User: What is the target?

Advisor: It is a filamentous hemagglutinin N-terminal domain-containing protein from Pseudomonadota, possibly just one domain of it. The binding site lies mostly on its beta strands and adjoining loops.

User: Here are the sequences.

Target: MNTRFNKRIIALLVSTAITAPTLGGELPGGATVAAGNVSIGGNGNAMTVTQKSNTAIVNWNSFSVGQGQSVNFIQPSSSSAILNRVTGSTRSTIAGAVTGNGQVYLINPNGLC

Starting binder, a 63-residue minibinder: MYKIAILMFNGKKPKIYEFELKENGKFKLIKNYNSDFDKEEFKKALKTLSKMMGGVEFDYEFE

Structure prediction before any mutation:
Amino acid sequence: MNTRFNKRIIALLVSTAITAPTLGGELPGGATVAAGNVSIGGNGNAMTVTQKSNTAIVNWNSFSVGQGQSVNFIQPSSSSAILNRVTGSTRSTIAGAVTGNGQVYLINPNGLC
Amino acid sequence: MYKIAILMFNGKKPKIYEFELKENGKFKLIKNYNSDFDKEEFKKALKTLSKMMGGVEFDYEFE
Repeated sequence: MNTRFNKRIIALLVSTAITAPTLGGELPGGATVAAGNVSIGGNGNAMTVTQKSNTAIVNWNSFSVGQGQSVNFIQPSSSSAILNRVTGSTRSTIAGAVTGNGQVYLINPNGLC
Repeated sequence: MYKIAILMFNGKKPKIYEFELKENGKFKLIKNYNSDFDKEEFKKALKTLSKMMGGVEFDYEFE
């Protein structure tokens, strides 16, 4: 029960994480958990998205992974799925590593490169 | 008018597709950026994605 309210708190905290323009180093920013149970952590070069529910949806203001950076999705099983939606206005550049142990989707109406 | 790019995968190299949202509410595959293509894996992934998006339909007929 209380985890639903905690997800809202986590989403608000993450949604205030603003993108710093970094050439050759950029991580996703401005996350809001729209469905499921997701915790986001890591450091300035390696982001870890821990998915605790079987499915999850996270809205991002921006989603890019720069050279030398990584985003790792930790999911409950190989059949788990997470949908990452970019709601901002930036194109996603995936120059670094995106990994996961389940299904990872990124949707960006602005495009990918 | 609304193009989306979908990065899909389970710990392997990312595969990149572009879809366009059509007026009938379906996403049509308009571009495949990948050198390899597993049709059954692609269909399964889209089925999962459709369920996550609330039953959105994907139209991926192309040659």

How do they fit together?

Advisor: Every structure and outcome here is a computed prediction, not an experimental measurement. The binder's first strand and the following loop form backbone hydrogen bonds with target V104, L106 and N108. Its helix rests against target A81, I82, L83, Y105 and I107. This starting design is the current lead, and each new design changes the lead and is compared with it.

User: What happens with A45P and T48A in the binder's helix?

Advisor: The pair is predicted to weaken binding, so the lead stays. Originally both residues lie against target Y105, with the A45 backbone also hydrogen bonding to it. Afterwards, no binding arrangement can be modelled with confidence. Proline may disrupt the helix and alanine offers less surface than threonine, but their effects cannot be separated.

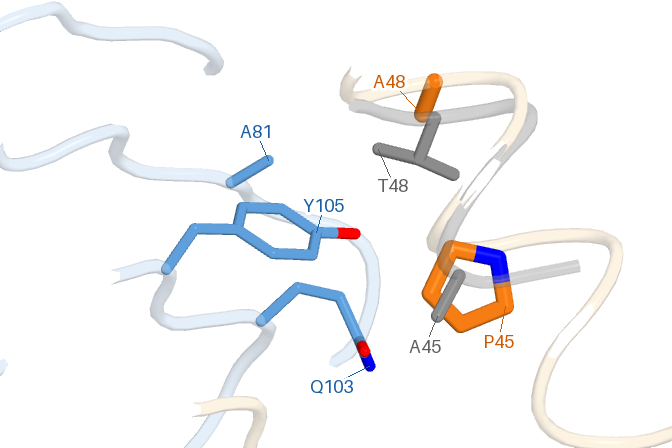
A45P and T48A near target A81, Q103 and Y105, with old side chains gray, new ones orange and target residues blue. Only one of the repeated predictions is pictured each time, with dashes for its possible hydrogen bonds; the text counts only contacts that most of the models share.

User: What about I30V with F37M?

Advisor: They are predicted to be harmless, with no gain to carry forward. Position 30, in the third strand, and position 37, in a loop, make no consistent contact with the target before or after.

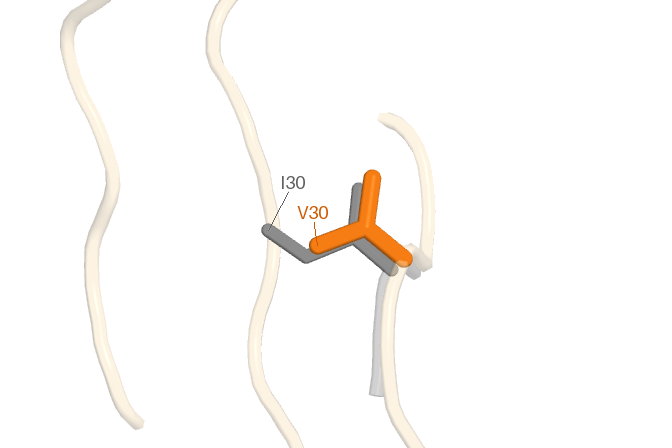
I30V, with no target residue close enough to draw.

User: And M52L, in the helix?

Advisor: It performs about as well in silico, and the lead keeps methionine. Leucine retains target L83 and Y105 while trading A81 and I82 for T55. This largely nonpolar patch seems to accept either hydrophobic side chain.

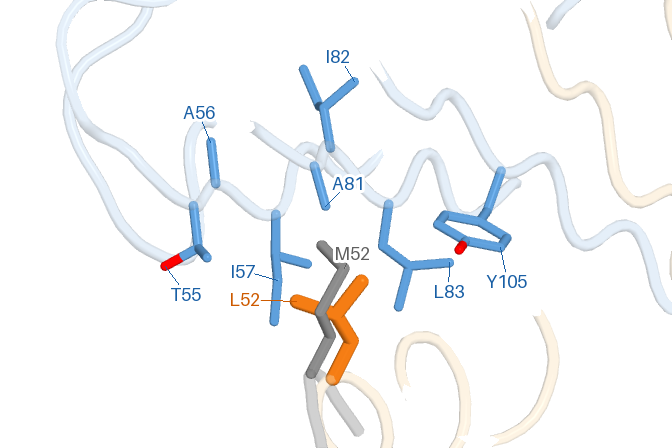
M52L with target T55, A81, I82, L83, Y105 and their neighbors.

User: How does M8I with A45H fare?

Advisor: This design is predicted to bind better and becomes the current lead. In the first strand, I8 touches target Y105 as methionine did. On the helix, H45 lies against that tyrosine and hydrogen bonds to it, where alanine bonded through its backbone. Binder I6 also gains target I107, while binder L49 loses target L83. Isoleucine suits strands and histidine offers a polar ring, so either could contribute.

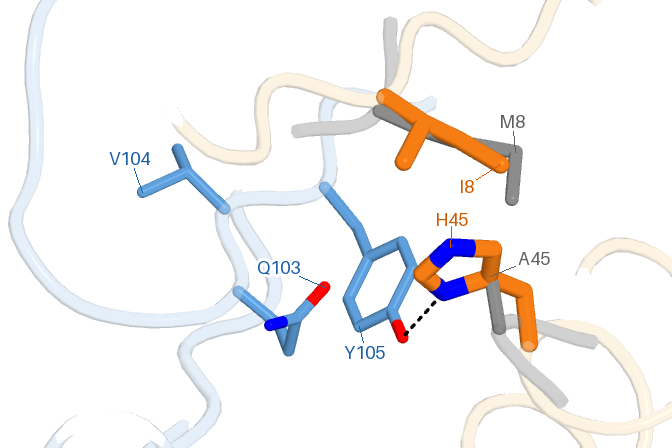
A45H and M8I beside target Q103, V104 and Y105.

User: Suppose I4F comes with I8M and H45A.

Advisor: That combination underperforms in silico and is dropped. In the first strand, F4 keeps target I107 but loses P109. M8 still meets target Y105, whereas A45 only grazes it, without the histidine's hydrogen bond. Binder A5 and I6 also lose side contacts. Undoing the previous gain may account for this, leaving the role of F4 unclear.

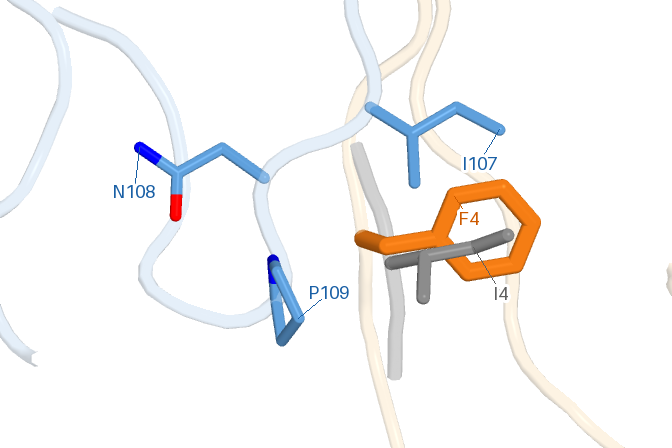
I4F next to target I107, N108 and P109.

User: What do K3W and L7W do to the first strand?

Advisor: Predicted binding is essentially unchanged, so neither is kept. Like the lysine, W3 only skims the target around P109. W7 preserves the backbone bond to target L106 and leans on V98 and L106 instead of L112. Meanwhile, binder F9 loses its packing against target V98 and V104, so the tryptophan may simply take over a neighbor's contacts.

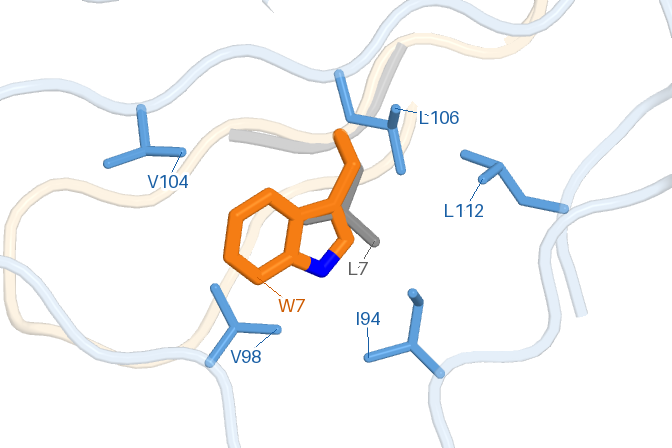
L7W among target I94, V98, V104, L106 and L112.

User: How about I6R with M52I?

Advisor: Together they are predicted to be harmful, and the lead stands. R6, in the first strand, meets target Y105 instead of I107. I52 keeps target A81 and L83 but swaps I82 and Y105 for T55 and I57. The binder shifts, gaining a backbone bond from I8 to target V104 but losing the one from A5 to target N108. Either a charge on a nonpolar surface or a beta-branched residue in the helix could be responsible.

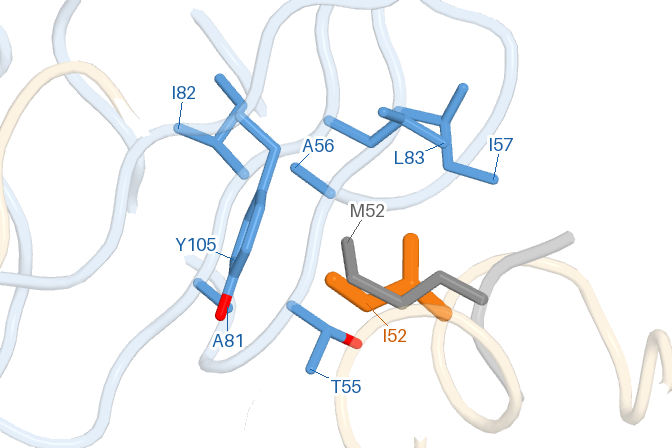
M52I with target T55, I57, A81, I82, L83, Y105 and nearby A56.

User: What does L7T do alone?

Advisor: It is predicted to strengthen binding, making this the current lead. Threonine keeps the backbone bond to target L106 and gives up leucine's contact with L112. Binder F9 now reaches target I94 and L106, and binder I16 takes over from binder A5 against target L112. Threonine favors strands and may let its neighbors settle closer, though the tolerated tryptophan design suggests size is not the whole story.

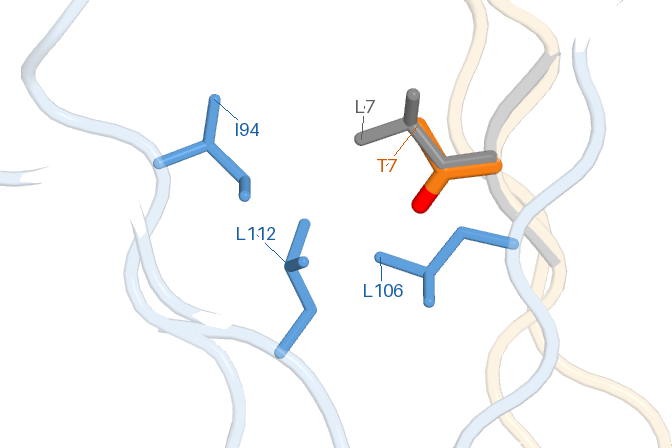
L7T near target I94, L106 and L112.

User: What is the outcome for M52H?

Advisor: It is predicted to bind far worse, so methionine stays. Histidine touches only target T55, abandoning A81, I82, L83 and Y105. A rigid, polar ring is probably a poor match for this hydrophobic patch.

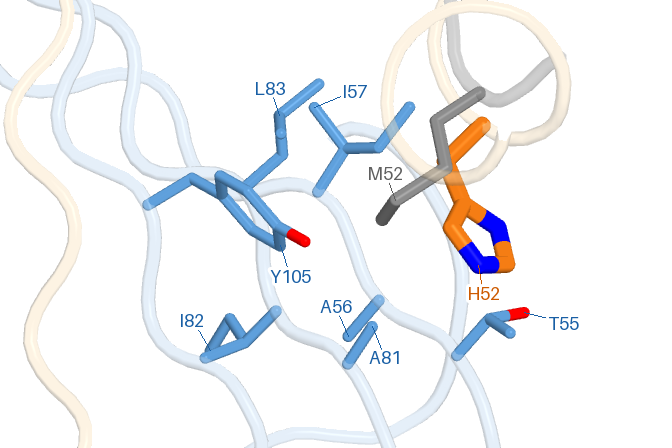
M52H facing target T55, A81, I82, L83, Y105 and their neighbors.

User: And F9L, in the loop after the first strand?

Advisor: Leucine underperforms in silico and is not adopted. It retains target V98, V104 and L106, along with the backbone bond to V104, but no longer reaches I94. Binder T7 also replaces binder I16 against target L112. The larger phenylalanine ring appears to fill this nonpolar cluster better.

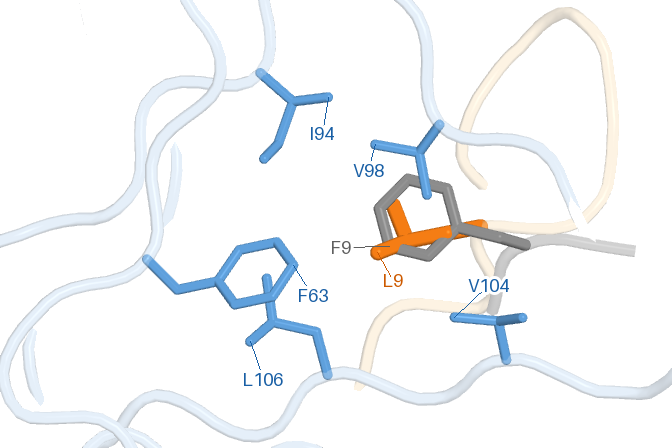
F9L among target F63, I94, V98, V104 and L106.

User: What comes of T7M with I8F?

Advisor: Predicted binding weakens, and the lead is unchanged. M7 keeps the backbone bond and adds target I94 and L112, while F8 touches target Y105 as isoleucine did. However, binder F9 loses I94 and binder I16 loses L112. Methionine may be displacing useful neighbors, though F8 could share the blame.

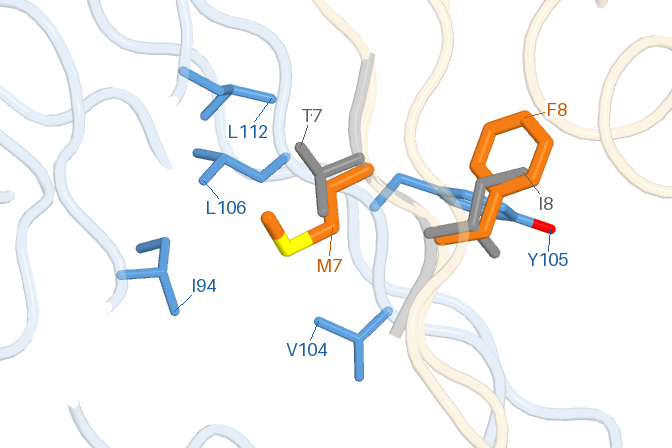
T7M and I8F with target I94, V104, Y105, L106 and L112.

User: What about K3R, A5S and K31R together?

Advisor: This design outperforms the lead by a wide margin in silico and replaces it. Yet R3 only brushes target P109, as lysine did. S5 keeps alanine's backbone bond to target N108 and contact with G111. Position 31, in the third strand, still has no lasting target contact. The contacts do not explain the gain, and no single change can be credited.

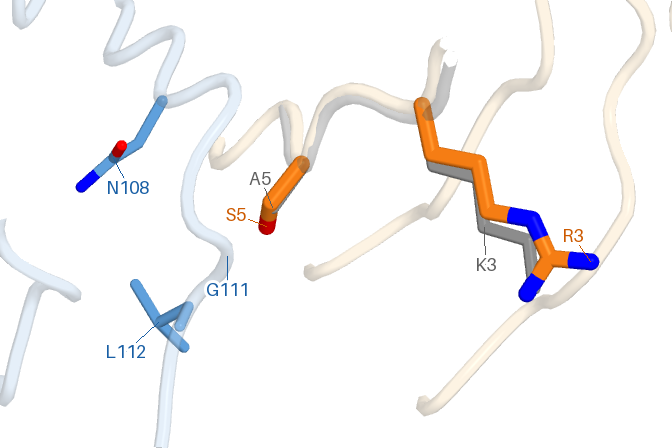
A5S and K3R near target N108, G111 and L112.

User: How does this lead respond to I4F with H45A?

Advisor: The pair is predicted to be very harmful and is discarded. F4 keeps target P109 but loses I107, and A45 loses the hydrogen bond and most contact with target Y105. Here I8 is retained, so it cannot protect against these changes. Both the strand's fit and the helix's hold on the tyrosine may suffer.

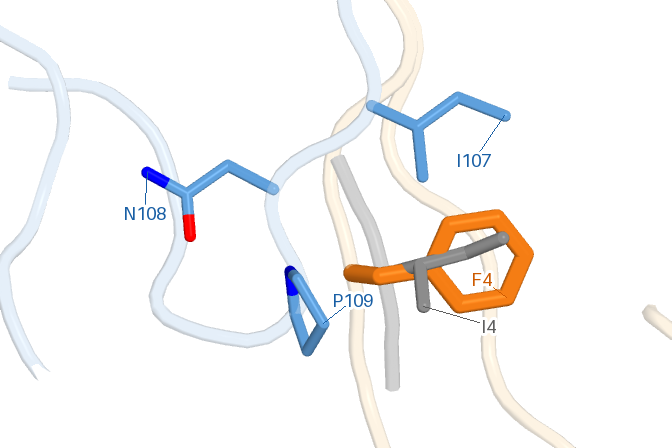
I4F beside target I107, N108 and P109.

User: And I6V?

Advisor: It makes little difference to predicted binding, so isoleucine remains. Valine still rests on target I107. Both are beta-branched and hydrophobic, and the extra carbon seems dispensable.

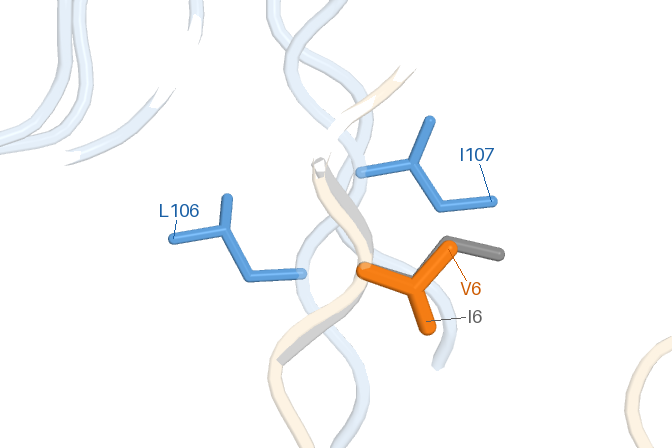
I6V next to target L106 and I107.

User: What does M52Q do?

Advisor: It is predicted to weaken binding sharply and is not carried forward. Glutamine leaves methionine's patch and only grazes target T55, S79 and A81. Binder M53 moves from target I107 to T55, A81 and I82, and binder T48 loses target Y105. Since glutamine is about methionine's length, polarity is the likely problem, consistent with the histidine and leucine results.

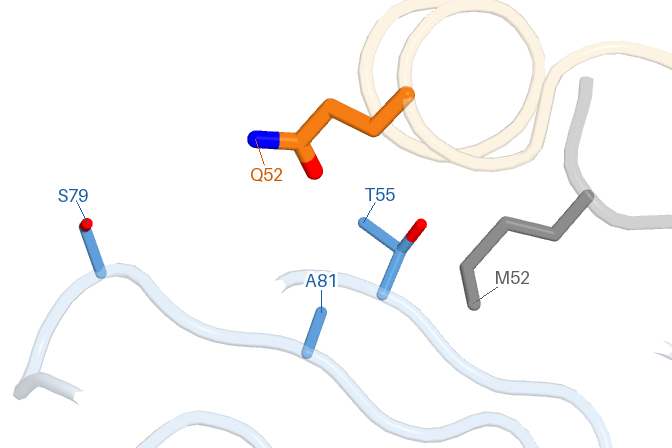
M52Q near target T55, S79 and A81, with the old binder laid onto the new pose.

User: How do T7L and H45A fare together?

Advisor: They underperform badly in silico, leaving the lead in place. L7 keeps the backbone bond to target L106, but binder F9 loses target I94 and L106, the contacts that arrived with threonine. A45 makes a backbone hydrogen bond to target Y105 but lacks histidine's packing. Every design with H45A is predicted to bind worse, although that change never appears alone.

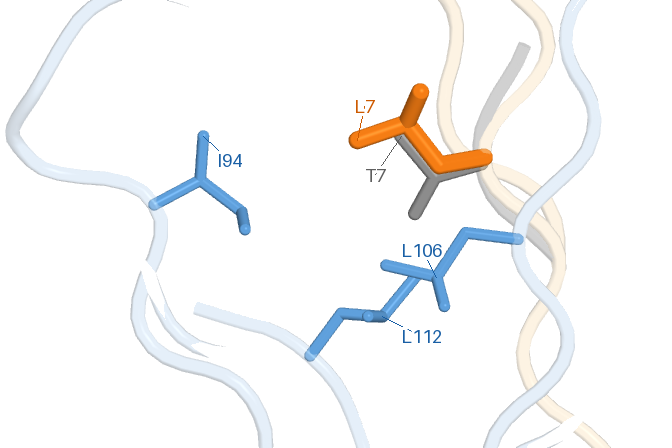
T7L near target I94, L106 and L112.

User: What about M1S with G11P?

Advisor: The pair is predicted to be helpful and gives the current lead. Neither loop position holds a contact with the target before or after, so contacts offer no explanation. Proline might stiffen the loop beyond binder F9, but that is speculation.

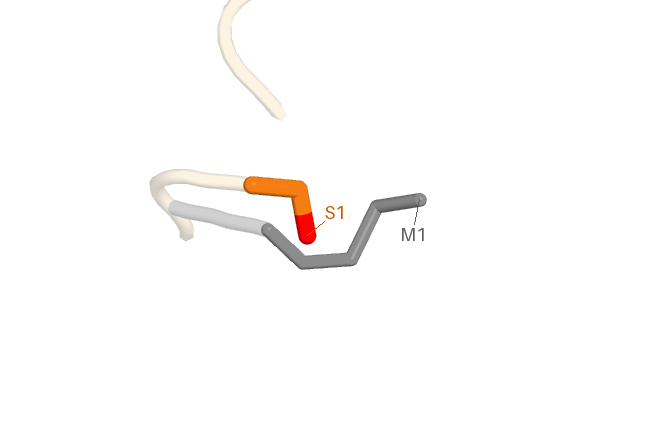
M1S, with no target residue close enough to draw.

User: Which design is best overall?

Advisor: That last one, carrying M1S, K3R, A5S, L7T, M8I, G11P, K31R and A45H. It is predicted to bind far better than the start, and its interface is modelled with confidence.

Final binder: SYRISITIFNPKKPKIYEFELKENGKFKLIRNYNSDFDKEEFKKHLKTLSKMMGGVEFDYEFE

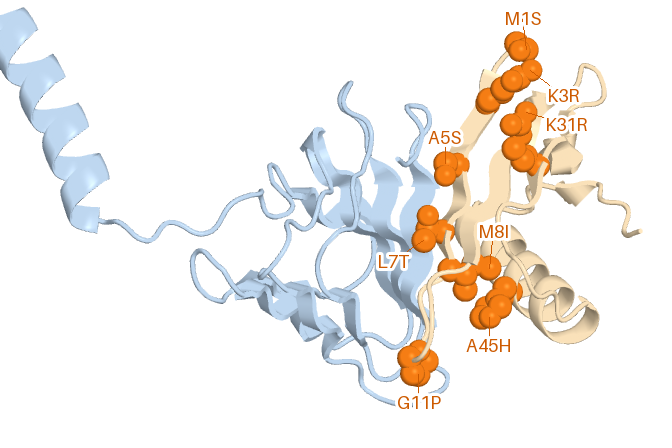
The final complex, with the target pale blue, the binder pale orange and side chains that differ from the start as orange spheres.

User: So what does this target want from a binder?

Advisor: The predictions favor backbone pairing of binder positions 5, 7 and 9 with target N108, L106 and V104. They favor threonine at 7 and phenylalanine at 9, whose ring reaches target I94, V98, V104 and L106. The best design also sets isoleucines at 4 and 6 against target I107, with valine tolerated at 6.

Target Y105 is surrounded by binder I8, H45, T48, L49 and M52. Histidine appears preferable at 45, on evidence from combined changes. Position 52 needs a hydrophobic side chain, methionine or leucine, against target L83 and Y105.

The clearest things to avoid are polar residues at 52 and shrinking F9 to leucine. Proline at 45, phenylalanine at 4 or 8, arginine at 6, methionine at 7 and isoleucine at 52 are also suspect, though each appears only alongside other changes.